Client: The target is an HMA domain-containing protein, with this sequence: MTQLEVLYRYEQHPTEAAMLALGNAREVYGVRRIHIDKEWKTILVEYDATRLNKQVVSQLLRRAGVDLVEEMPLIPPQPPAETPATSAAPAAPAK

The starting binder is a nanobody, numbered sequentially along its chain: DVQLVESGGGLVQPGGSLRLSCAASESILNIPFLAWYRQGPGEQRELVAVISLFRRTNYADSVKGRFTISRDNAKNMVYLLMSNLRPEDTAVYYCNRYYGEPWGQGTQVTVSS

A model of the two together, with the target as the first chain:
Amino acid sequence: MTQLEVLYRYEQHPTEAAMLALGNAREVYGVRRIHIDKEWKTILVEYDATRLNKQVVSQLLRRAGVDLVEEMPLIPPQPPAETPATSAAPAAPAK
Amino acid sequence: DVQLVESGGGLVQPGGSLRLSCAASESILNIPFLAWYRQGPGEQRELVAVISLFRRTNYADSVKGRFTISRDNAKNMVYLLMSNLRPEDTAVYYCNRYYGEPWGQGTQVTVSS
């Protein structure tokens, strides 16, 4: 059994009806766990990749009423060559 | 709004082990991703390990099999157990949430023979 995760950002917080519909989506073969982070407006889904793919997961979330706007990477992108701890003095101001 | 403070770094010989700790100011029970990053001298900061709320883990290829990320939700702690350390693991290590939270001071790990 291959479990994968996908992370989406949404715009409007899911309604109570959408939350109930997401509960029903968990009964669909292959959707295991769903977590909503209201601070960052994200929804994290764990699913069985032998049964579903992330396109199907996004369709299930939209049918439930989740206002998806984009897929977020699971691995944060690397910062550019500068470090946040040294941002007060960028080493190379534009020449 | 959560603050993450790194500790546990130090000087270690090649082949040695260290456990880094990251203490959170608030509960981490609802934080979907927690990660360790590192920045070596003159290098870009790179992801080392990430752990999801569902405890799935991902590692940089350079540390797979040697490093283990874990989270202790009861203590609001994230750990990085580093084994079989190499000189190229020398860096400042940072703990952070996935979404660009302000970086802390980090904790220095130096692997030197």
């Amino acid at each position: 059994m291959t479990q994968l995760e996908v992370l989406y950002r949404y715009e409007q917080h899911p309604t109570e009806a959408a939350m109930l519909a997401l509960g029903n989506a968990r009964e669909v073969y292959g959707v295991r766990r769903i977590h909503i982070d209201k601070e960052w407006k994200t929804i994290l889904v764990e699913y069985d990749a032998t049964r579903l793919n992330k396109q199907v997961v996004s369709q299930l979330l939209r049918r439930a009423g989740v206002d998806l706007v984009e897929e977020m990477p699971l691995i944060p992108p690397q910062p550019p060559a500068e470090t946040p701890a040294t941002s007060a003095a960028p080493a190379a101001p534009a020449k | 709004d959560v603050q993450l403070v790194e500790s546990g770094g130090g000087l270690v010989q090649p082949g040695g082990s260290l456990r880094l700790s990251c203490a959170a100011s608030e509960s981490i029970l609802n934080i979907p991703f927690l990660a360790w990053y590192r920045q070596g001298p003159g290098e870009q900061r790179e992801l080392v390990a990430v752990i999801s709320l569902f405890r799935r883990t991902n590692y940089a290829d350079s540390v797979k099999g040697r490093f283990t990320i874990s989270r202790d939700n009861a203590k609001n702690m994230v750990y990085l157990l580093m084994s079989n350390l190499r000189p190229e693991d020398t860096a400042v290590y940072y703990c952070n949430r996935y979404y660009g939270e302000p970086w802390g001071q980090g904790t220095q790990v130096t692997v030197s023979s």

Consultant: Every effect I describe rests on a model's assessment of the interface, so structures and outcomes alike are computed rather than measured.

Client: Does Phe54Asn, in CDR2, make this nanobody a weaker binder of the target?

Consultant: Yes, it is predicted to be weaker. In the parent, meaning the best design so far, Phe54 lies against the target's Arg33, Ile34, His35, Leu44 and Glu46. With asparagine, the model cannot place the binder reliably. A small polar amide probably cannot replace a broad ring covering these strand residues.

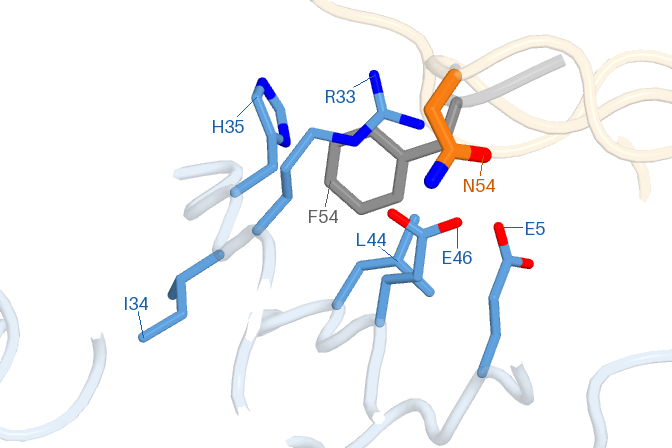
Phe54Asn laid onto the parent's pose near target Arg33, His35, Leu44 and Glu46, with the old side chain gray, the new one orange and target residues blue. Only one of the repeated predictions is pictured each time, with dashes for its possible hydrogen bonds; the description keeps to bonds found in a majority of the models.

Client: Is the effect of Tyr99Arg, in CDR3, on affinity positive, negative, or null?

Consultant: Negative, by the prediction. Tyr99 rests against the target's Trp40 and Met72, both good partners for an aromatic ring. The arginine variant has no dependable binding arrangement, which suggests that, in this parent, nothing makes up for losing the ring.

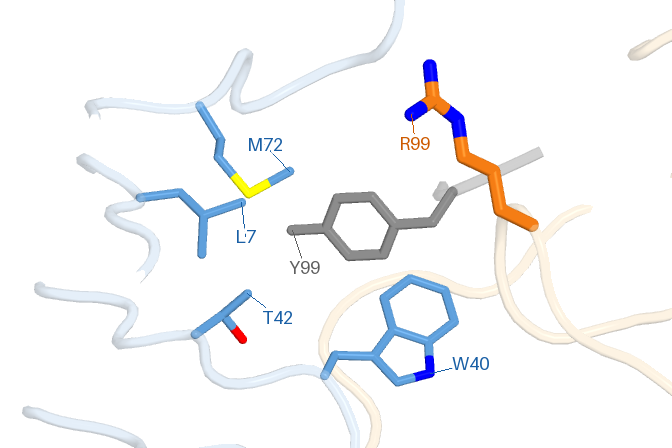
Tyr99Arg with target Leu7, Trp40, Thr42 and Met72.

Client: Does Pro32Asn/Tyr99Arg do anything to binding at all?

Consultant: Yes, it weakens predicted binding. Pro32, in CDR1, only grazes the target's Asp37 and Leu44, while Tyr99 again gives up its ring. The model remains unsure how the chains meet. Asparagine at 32 does not rescue Tyr99Arg, but its own effect cannot be separated out here.

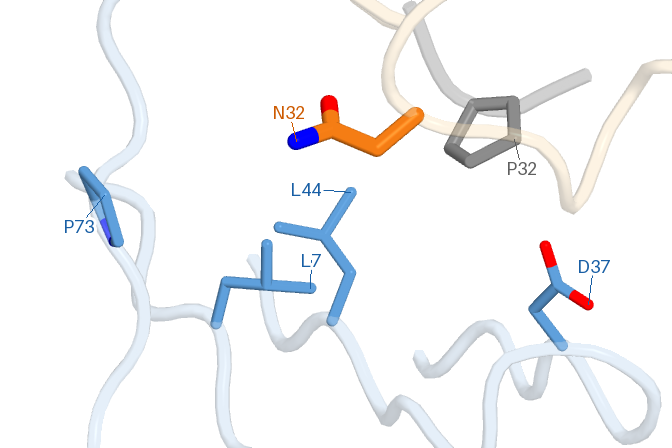
Pro32Asn with target Leu7, Asp37, Leu44 and Pro73.

Client: Does Phe33Val/Tyr99Arg make it a weaker binder?

Consultant: No, the model predicts a stronger one, and this becomes the parent. Phe33, in CDR1, contacts the target's Leu7, Leu44 and Leu74, whereas the smaller valine keeps only Leu74. The binder shifts, and Arg99 forms a salt bridge with target Glu70 while lying against Met72. The binder's Asn58 and Tyr98 also reach target Leu74, though Phe54 loses target Ile34.

Since Tyr99Arg alone is unfavorable, Phe33Val makes the difference in that background, perhaps by letting the binder settle where arginine can find an acidic partner. Whether valine would help alone is unknown.

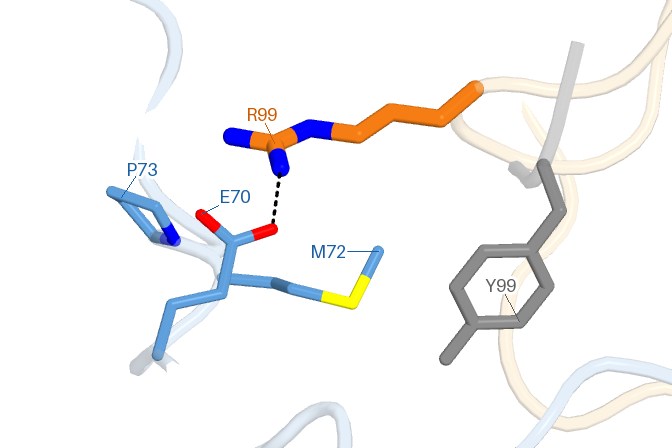
Tyr99Arg with target Glu70, Met72 and Pro73, the old binder laid onto the new pose.

Client: Is the effect of Asn30Tyr, in CDR1, positive, negative, or null?

Consultant: Essentially null in the model, so the parent stays. Asn30 only skims the target's His35 and Asp37, and tyrosine does the same. The larger ring apparently finds no additional surface to cover.

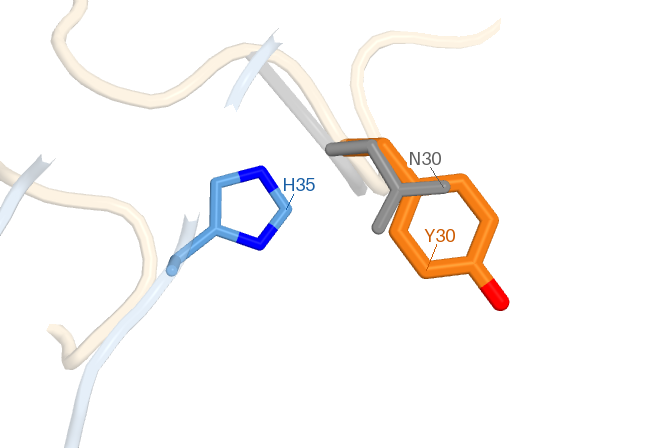
Asn30Tyr beside target His35.

Client: Does Asn30Pro/Phe54Tyr do anything to binding?

Consultant: Yes, it is expected to weaken it. The backbone at Pro30 gains a hydrogen bond to target His35. Tyr54 keeps the phenylalanine's contacts with target Arg33, Leu44 and Glu46 and adds Glu5, and the binder's Pro32 comes against target Leu44. These added contacts do not explain the loss. Proline's rigidity or the cost of accommodating a hydroxyl could matter, but neither mutation can be singled out.

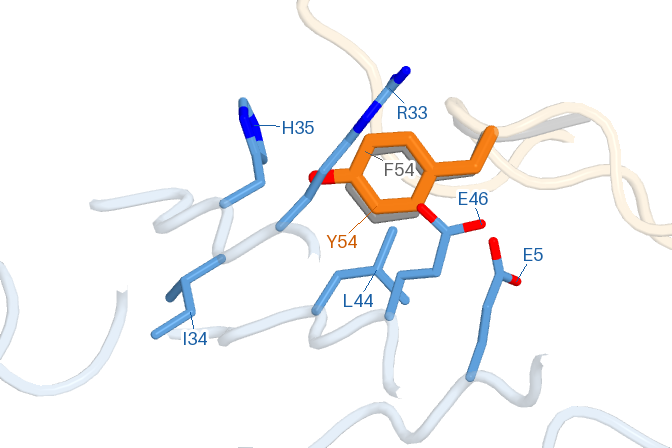
Phe54Tyr with target Glu5, Arg33, His35, Leu44 and Glu46.

Client: Does Phe54Asp make it a weaker binder?

Consultant: Yes, much weaker by the prediction. The ring that covers target Arg33, Leu44 and Glu46 is gone, and no trustworthy complex emerges. Like asparagine, aspartate is short and polar. It would also bring a negative charge near target Glu5 and Glu46, which may add to the penalty despite the nearby Arg33.

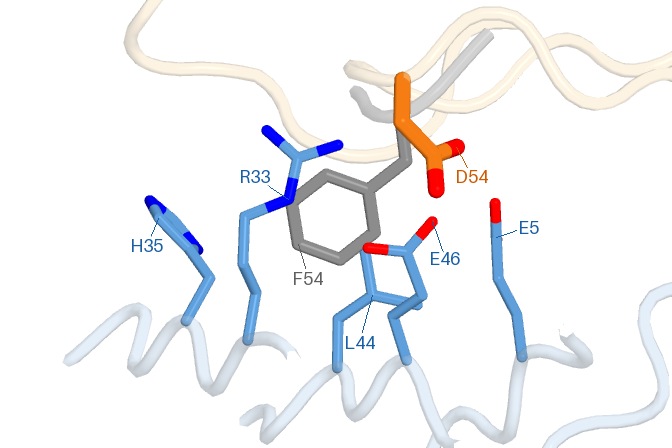
Phe54Asp laid onto the parent's pose, with target Glu5, Arg33, His35, Leu44 and Glu46.

Client: Is the effect of Leu53Val, in CDR2, positive, negative, or null?

Consultant: Positive in the prediction, and this is the new parent. Both side chains contact target His35. The difference appears next door, where the binder's Phe54 regains target Ile34 and His35. The shorter valine may let the neighboring ring sit more fully against that strand.

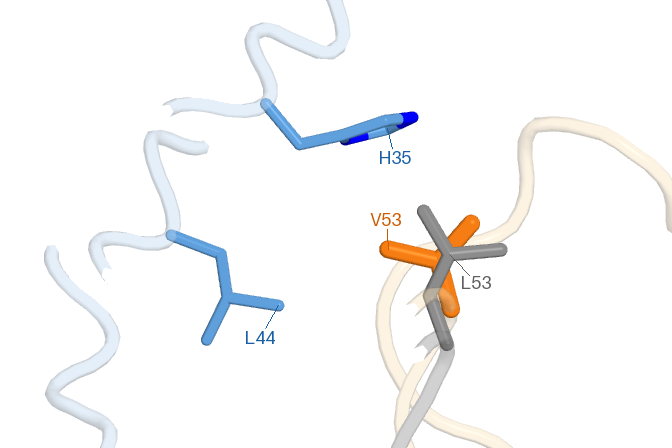
Leu53Val with target His35 and Leu44.

Client: Does Tyr59Asp, further along CDR2, do anything to binding?

Consultant: Not really, it is predicted to be neutral and is not kept. Tyrosine and aspartate both make only glancing contact with target Pro76. That such different side chains fare alike suggests this position contributes little to the interface.

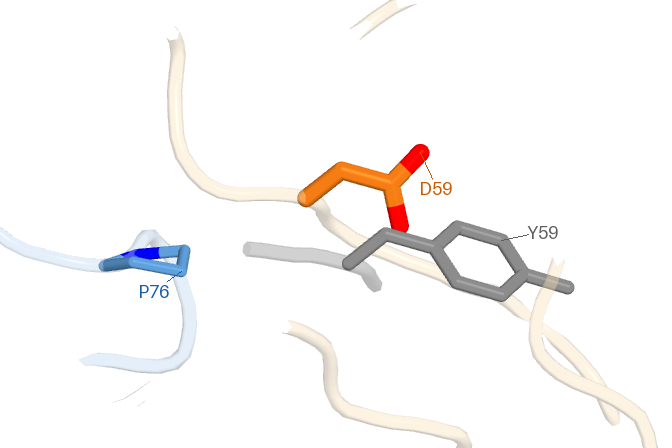
Tyr59Asp beside target Pro76.

Client: Does Arg99Met make it a weaker binder?

Consultant: Yes, the computed binding is weaker. Methionine preserves the contact with target Met72 but cannot form arginine's salt bridge with target Glu70. Both side chains are long and flexible, so the comparison points to the charged tip as valuable in this arrangement.

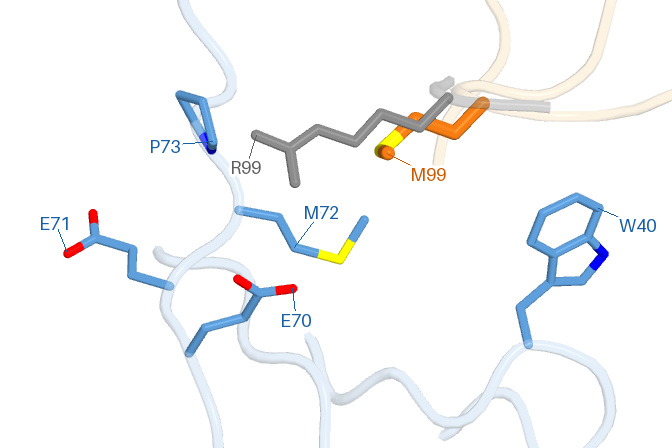
Arg99Met with target Trp40, Glu70, Met72 and Pro73.

Client: Is the effect of Pro32Asn, now on its own, positive, negative, or null?

Consultant: Positive, the model says, and it is carried forward. In this parent, Pro32 leans on the target's His35 and Asp37. Asparagine instead lies against target Leu7 and Leu44 and hydrogen-bonds to both the backbone and side chains of His35 and Thr42.

Its amide can donate and accept hydrogen bonds, which proline's ring cannot, and that probably suits the polar groups along these strands. The earlier variant with Asn32 still had Phe33 and Leu53, so a mutation that fails to rescue one design can help another.

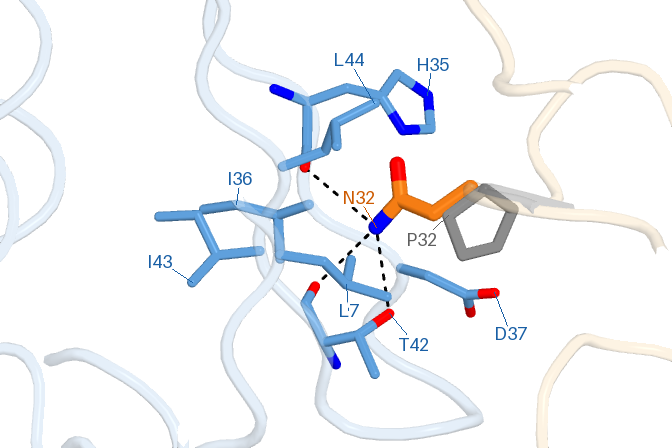
Pro32Asn with target Leu7, His35, Asp37, Thr42 and Leu44.

Client: Does Phe54Leu do anything to binding?

Consultant: Yes, it greatly weakens predicted binding. Leucine keeps target Arg33, Leu44 and Glu46 and picks up Glu5, but loses Ile34 and His35. The binder's Asn32 also gains contact with target Asp37, evidently without compensating. Taken with the asparagine and aspartate results, this suggests the site needs the breadth of a flat ring, and hydrophobicity alone is not enough.

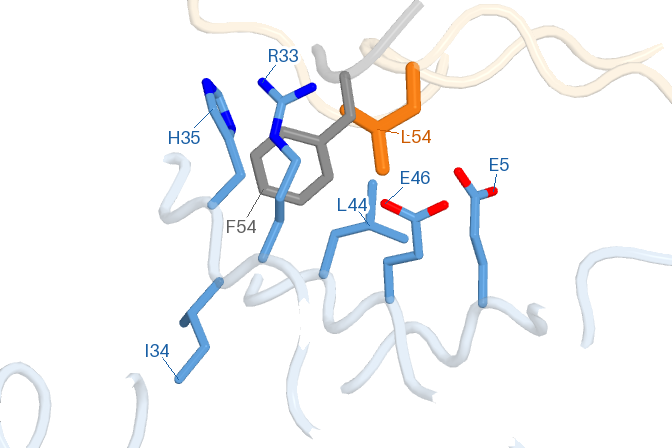
Phe54Leu with target Glu5, Arg33, Ile34, His35, Leu44 and Glu46.

Client: Does Arg55Gly, in CDR2, make it a weaker binder?

Consultant: No, predicted binding is about the same, and the parent stays. Neither residue has a consistent contact with the target. Although it directly follows Phe54, this side chain appears dispensable for the interface.

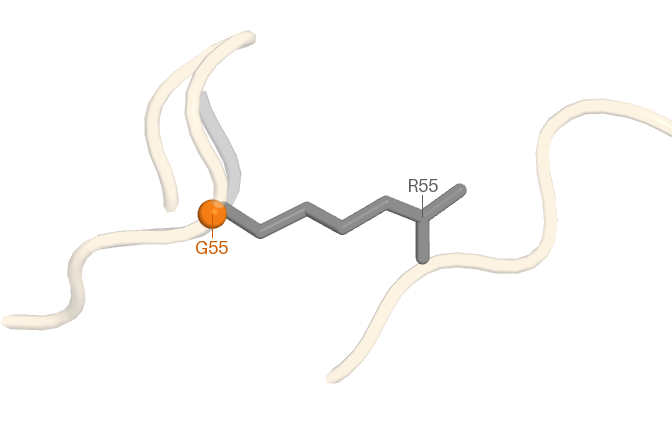
Arg55Gly, with no target residue close enough to be drawn.

Client: Is the effect of Glu101Gly, in CDR3, positive, negative, or null?

Consultant: Roughly null, as computed, so it is not adopted. Glu101 just brushes target Trp40, and so does glycine. With no salt bridge or close packing against the target to lose, removing the side chain seems to cost little.

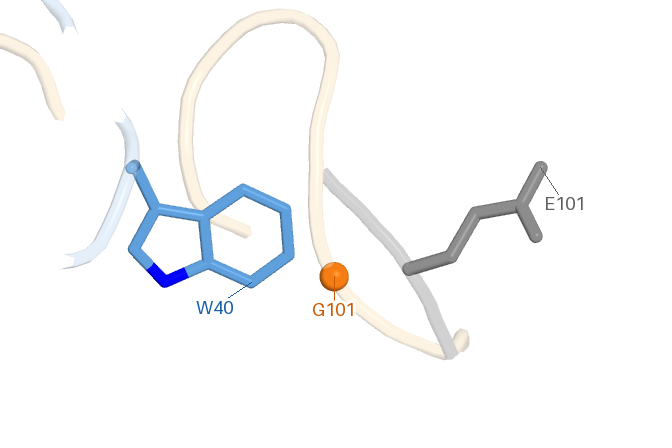
Glu101Gly beside target Trp40.

Client: Does Tyr98Trp, also in CDR3, do anything to binding?

Consultant: Yes, the model expects it to weaken binding. Tyr98 nestles among the target's Leu7, Met72, Pro73 and Leu74 and hydrogen-bonds to the Pro73 backbone. Tryptophan retains only the packing with Met72 and Pro73. The bulkier ring system probably fits this spot less well, and the hydrogen bond goes along with the leucine contacts.

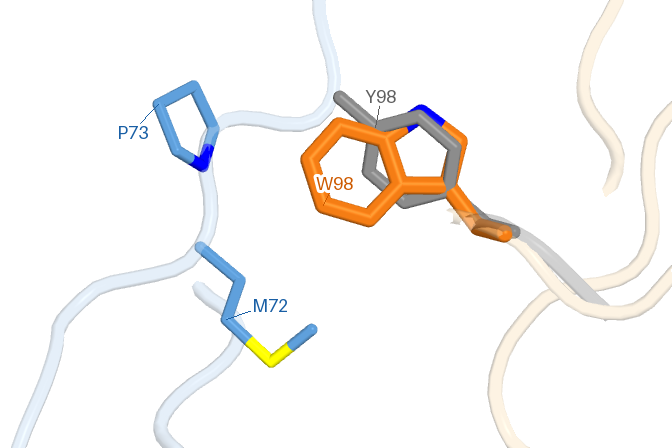
Tyr98Trp with target Met72 and Pro73, the old binder laid onto the new pose.

Client: Does Leu29Ser, in CDR1, make it a weaker binder?

Consultant: No, a stronger one by the prediction, and it becomes the parent. Leu29 has no lasting contact with the target, and serine comes only into marginal contact with target His35. That hardly explains the gain. A small polar residue might change how CDR1 sits, but this is conjecture.

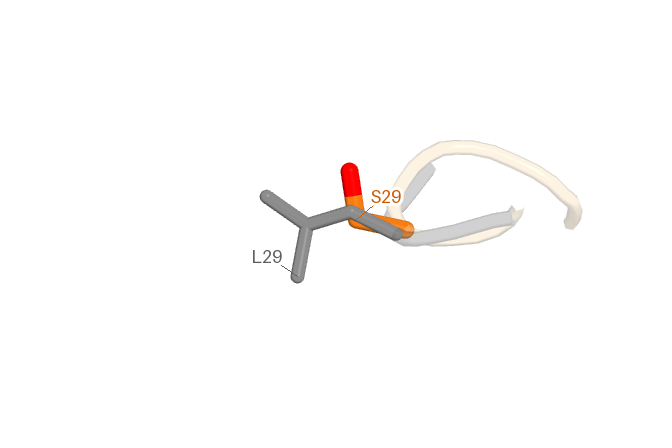
Leu29Ser, with no target residue close enough to be drawn.

Client: Is the effect of Asn58Asp, in CDR2, positive, negative, or null?

Consultant: Negative in the model. Asn58 lies against the target's Leu74 and Ile75, whereas aspartate leaves them and contacts Pro76. The binder's Arg56 also loses its packing against target Glu46, while Phe54 gains target Glu5. The two side chains are nearly the same size, so charge is the likely cause, since a carboxylate is costly to hold against a nonpolar loop.

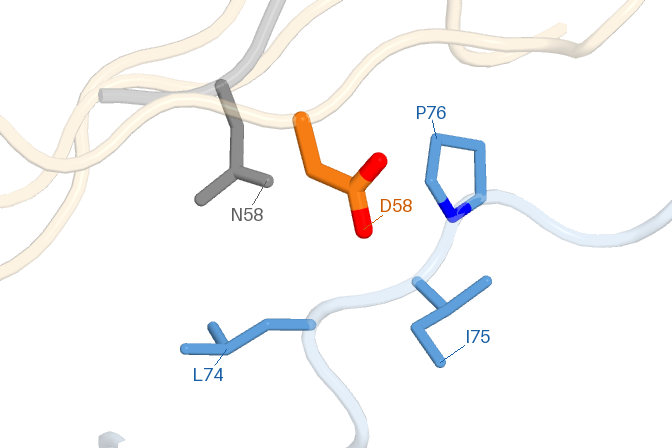
Asn58Asp with target Leu74, Ile75 and Pro76.

Client: Does Arg97Trp, in CDR3, do anything to binding?

Consultant: Yes, it weakens computed binding. Arg97 lies against target Trp40, which the new tryptophan scarcely reaches. The binder's Arg99 moves onto Trp40 instead, giving up both its salt bridge with target Glu70 and its contact with Met72. Arg97 may therefore matter both for its own contact and for keeping Arg99 in place.

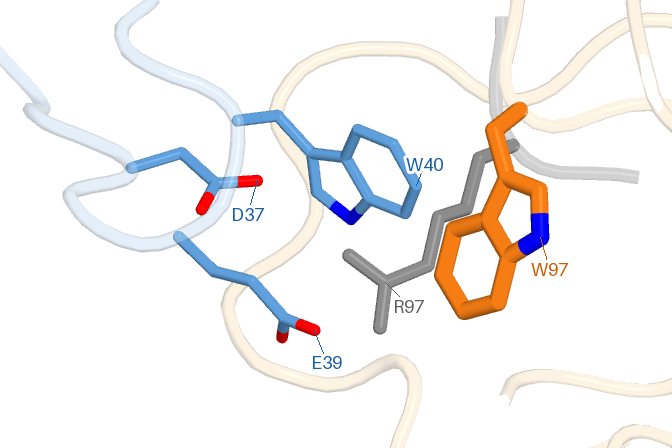
Arg97Trp with target Asp37, Glu39 and Trp40.

Client: Which design comes out best overall?

Consultant: The one carrying Leu29Ser/Pro32Asn/Phe33Val/Leu53Val/Tyr99Arg. Its modelled interface is confident, and it is predicted to bind far better than the starting nanobody.

Its sequence is: DVQLVESGGGLVQPGGSLRLSCAASESISNINVLAWYRQGPGEQRELVAVISVFRRTNYADSVKGRFTISRDNAKNMVYLLMSNLRPEDTAVYYCNRYRGEPWGQGTQVTVSS

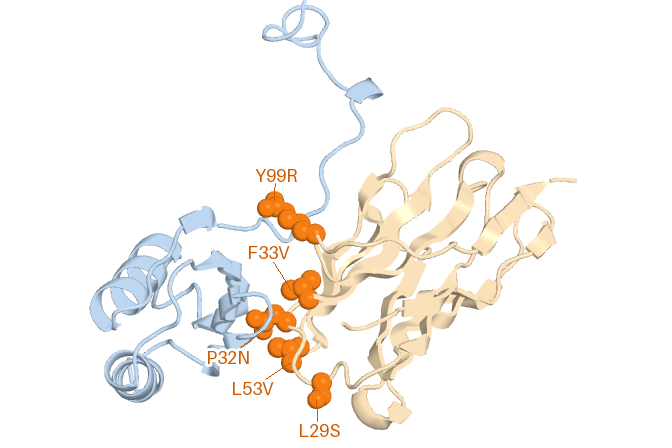
The whole final complex, with the target pale blue, the binder pale orange and the side chains that differ from the start as orange spheres.

Client: So what does this target want from a binder?

Consultant: On the target's strands, the predictions favor phenylalanine at binder position 54, covering Arg33, Ile34, His35, Leu44 and Glu46, with a compact valine beside it at 53. They favor asparagine at 32 to hydrogen-bond with target His35 and Thr42. The binder's Ser52 and Arg56 add polar links to target Glu5 and to Gln3 and Glu46, respectively, though neither is varied here.

Along the target's stretch from Glu70 to Ile75, they favor Tyr98 for its fit and its hydrogen bond to Pro73, neutral Asn58 against Leu74 and Ile75, and Arg99 opposite Glu70, provided the smaller Val33 accompanies it. They also prefer Arg97 against target Trp40 and, for unclear reasons, serine at 29.

They disfavor short polar or aliphatic replacements at 54, a negative charge at 58, tryptophan at 97 or 98, and loss of the charge at 99 once its salt bridge has formed. Binder positions 55, 59 and 101 look tolerant, as does tyrosine at 30, but those changes bring no predicted gain.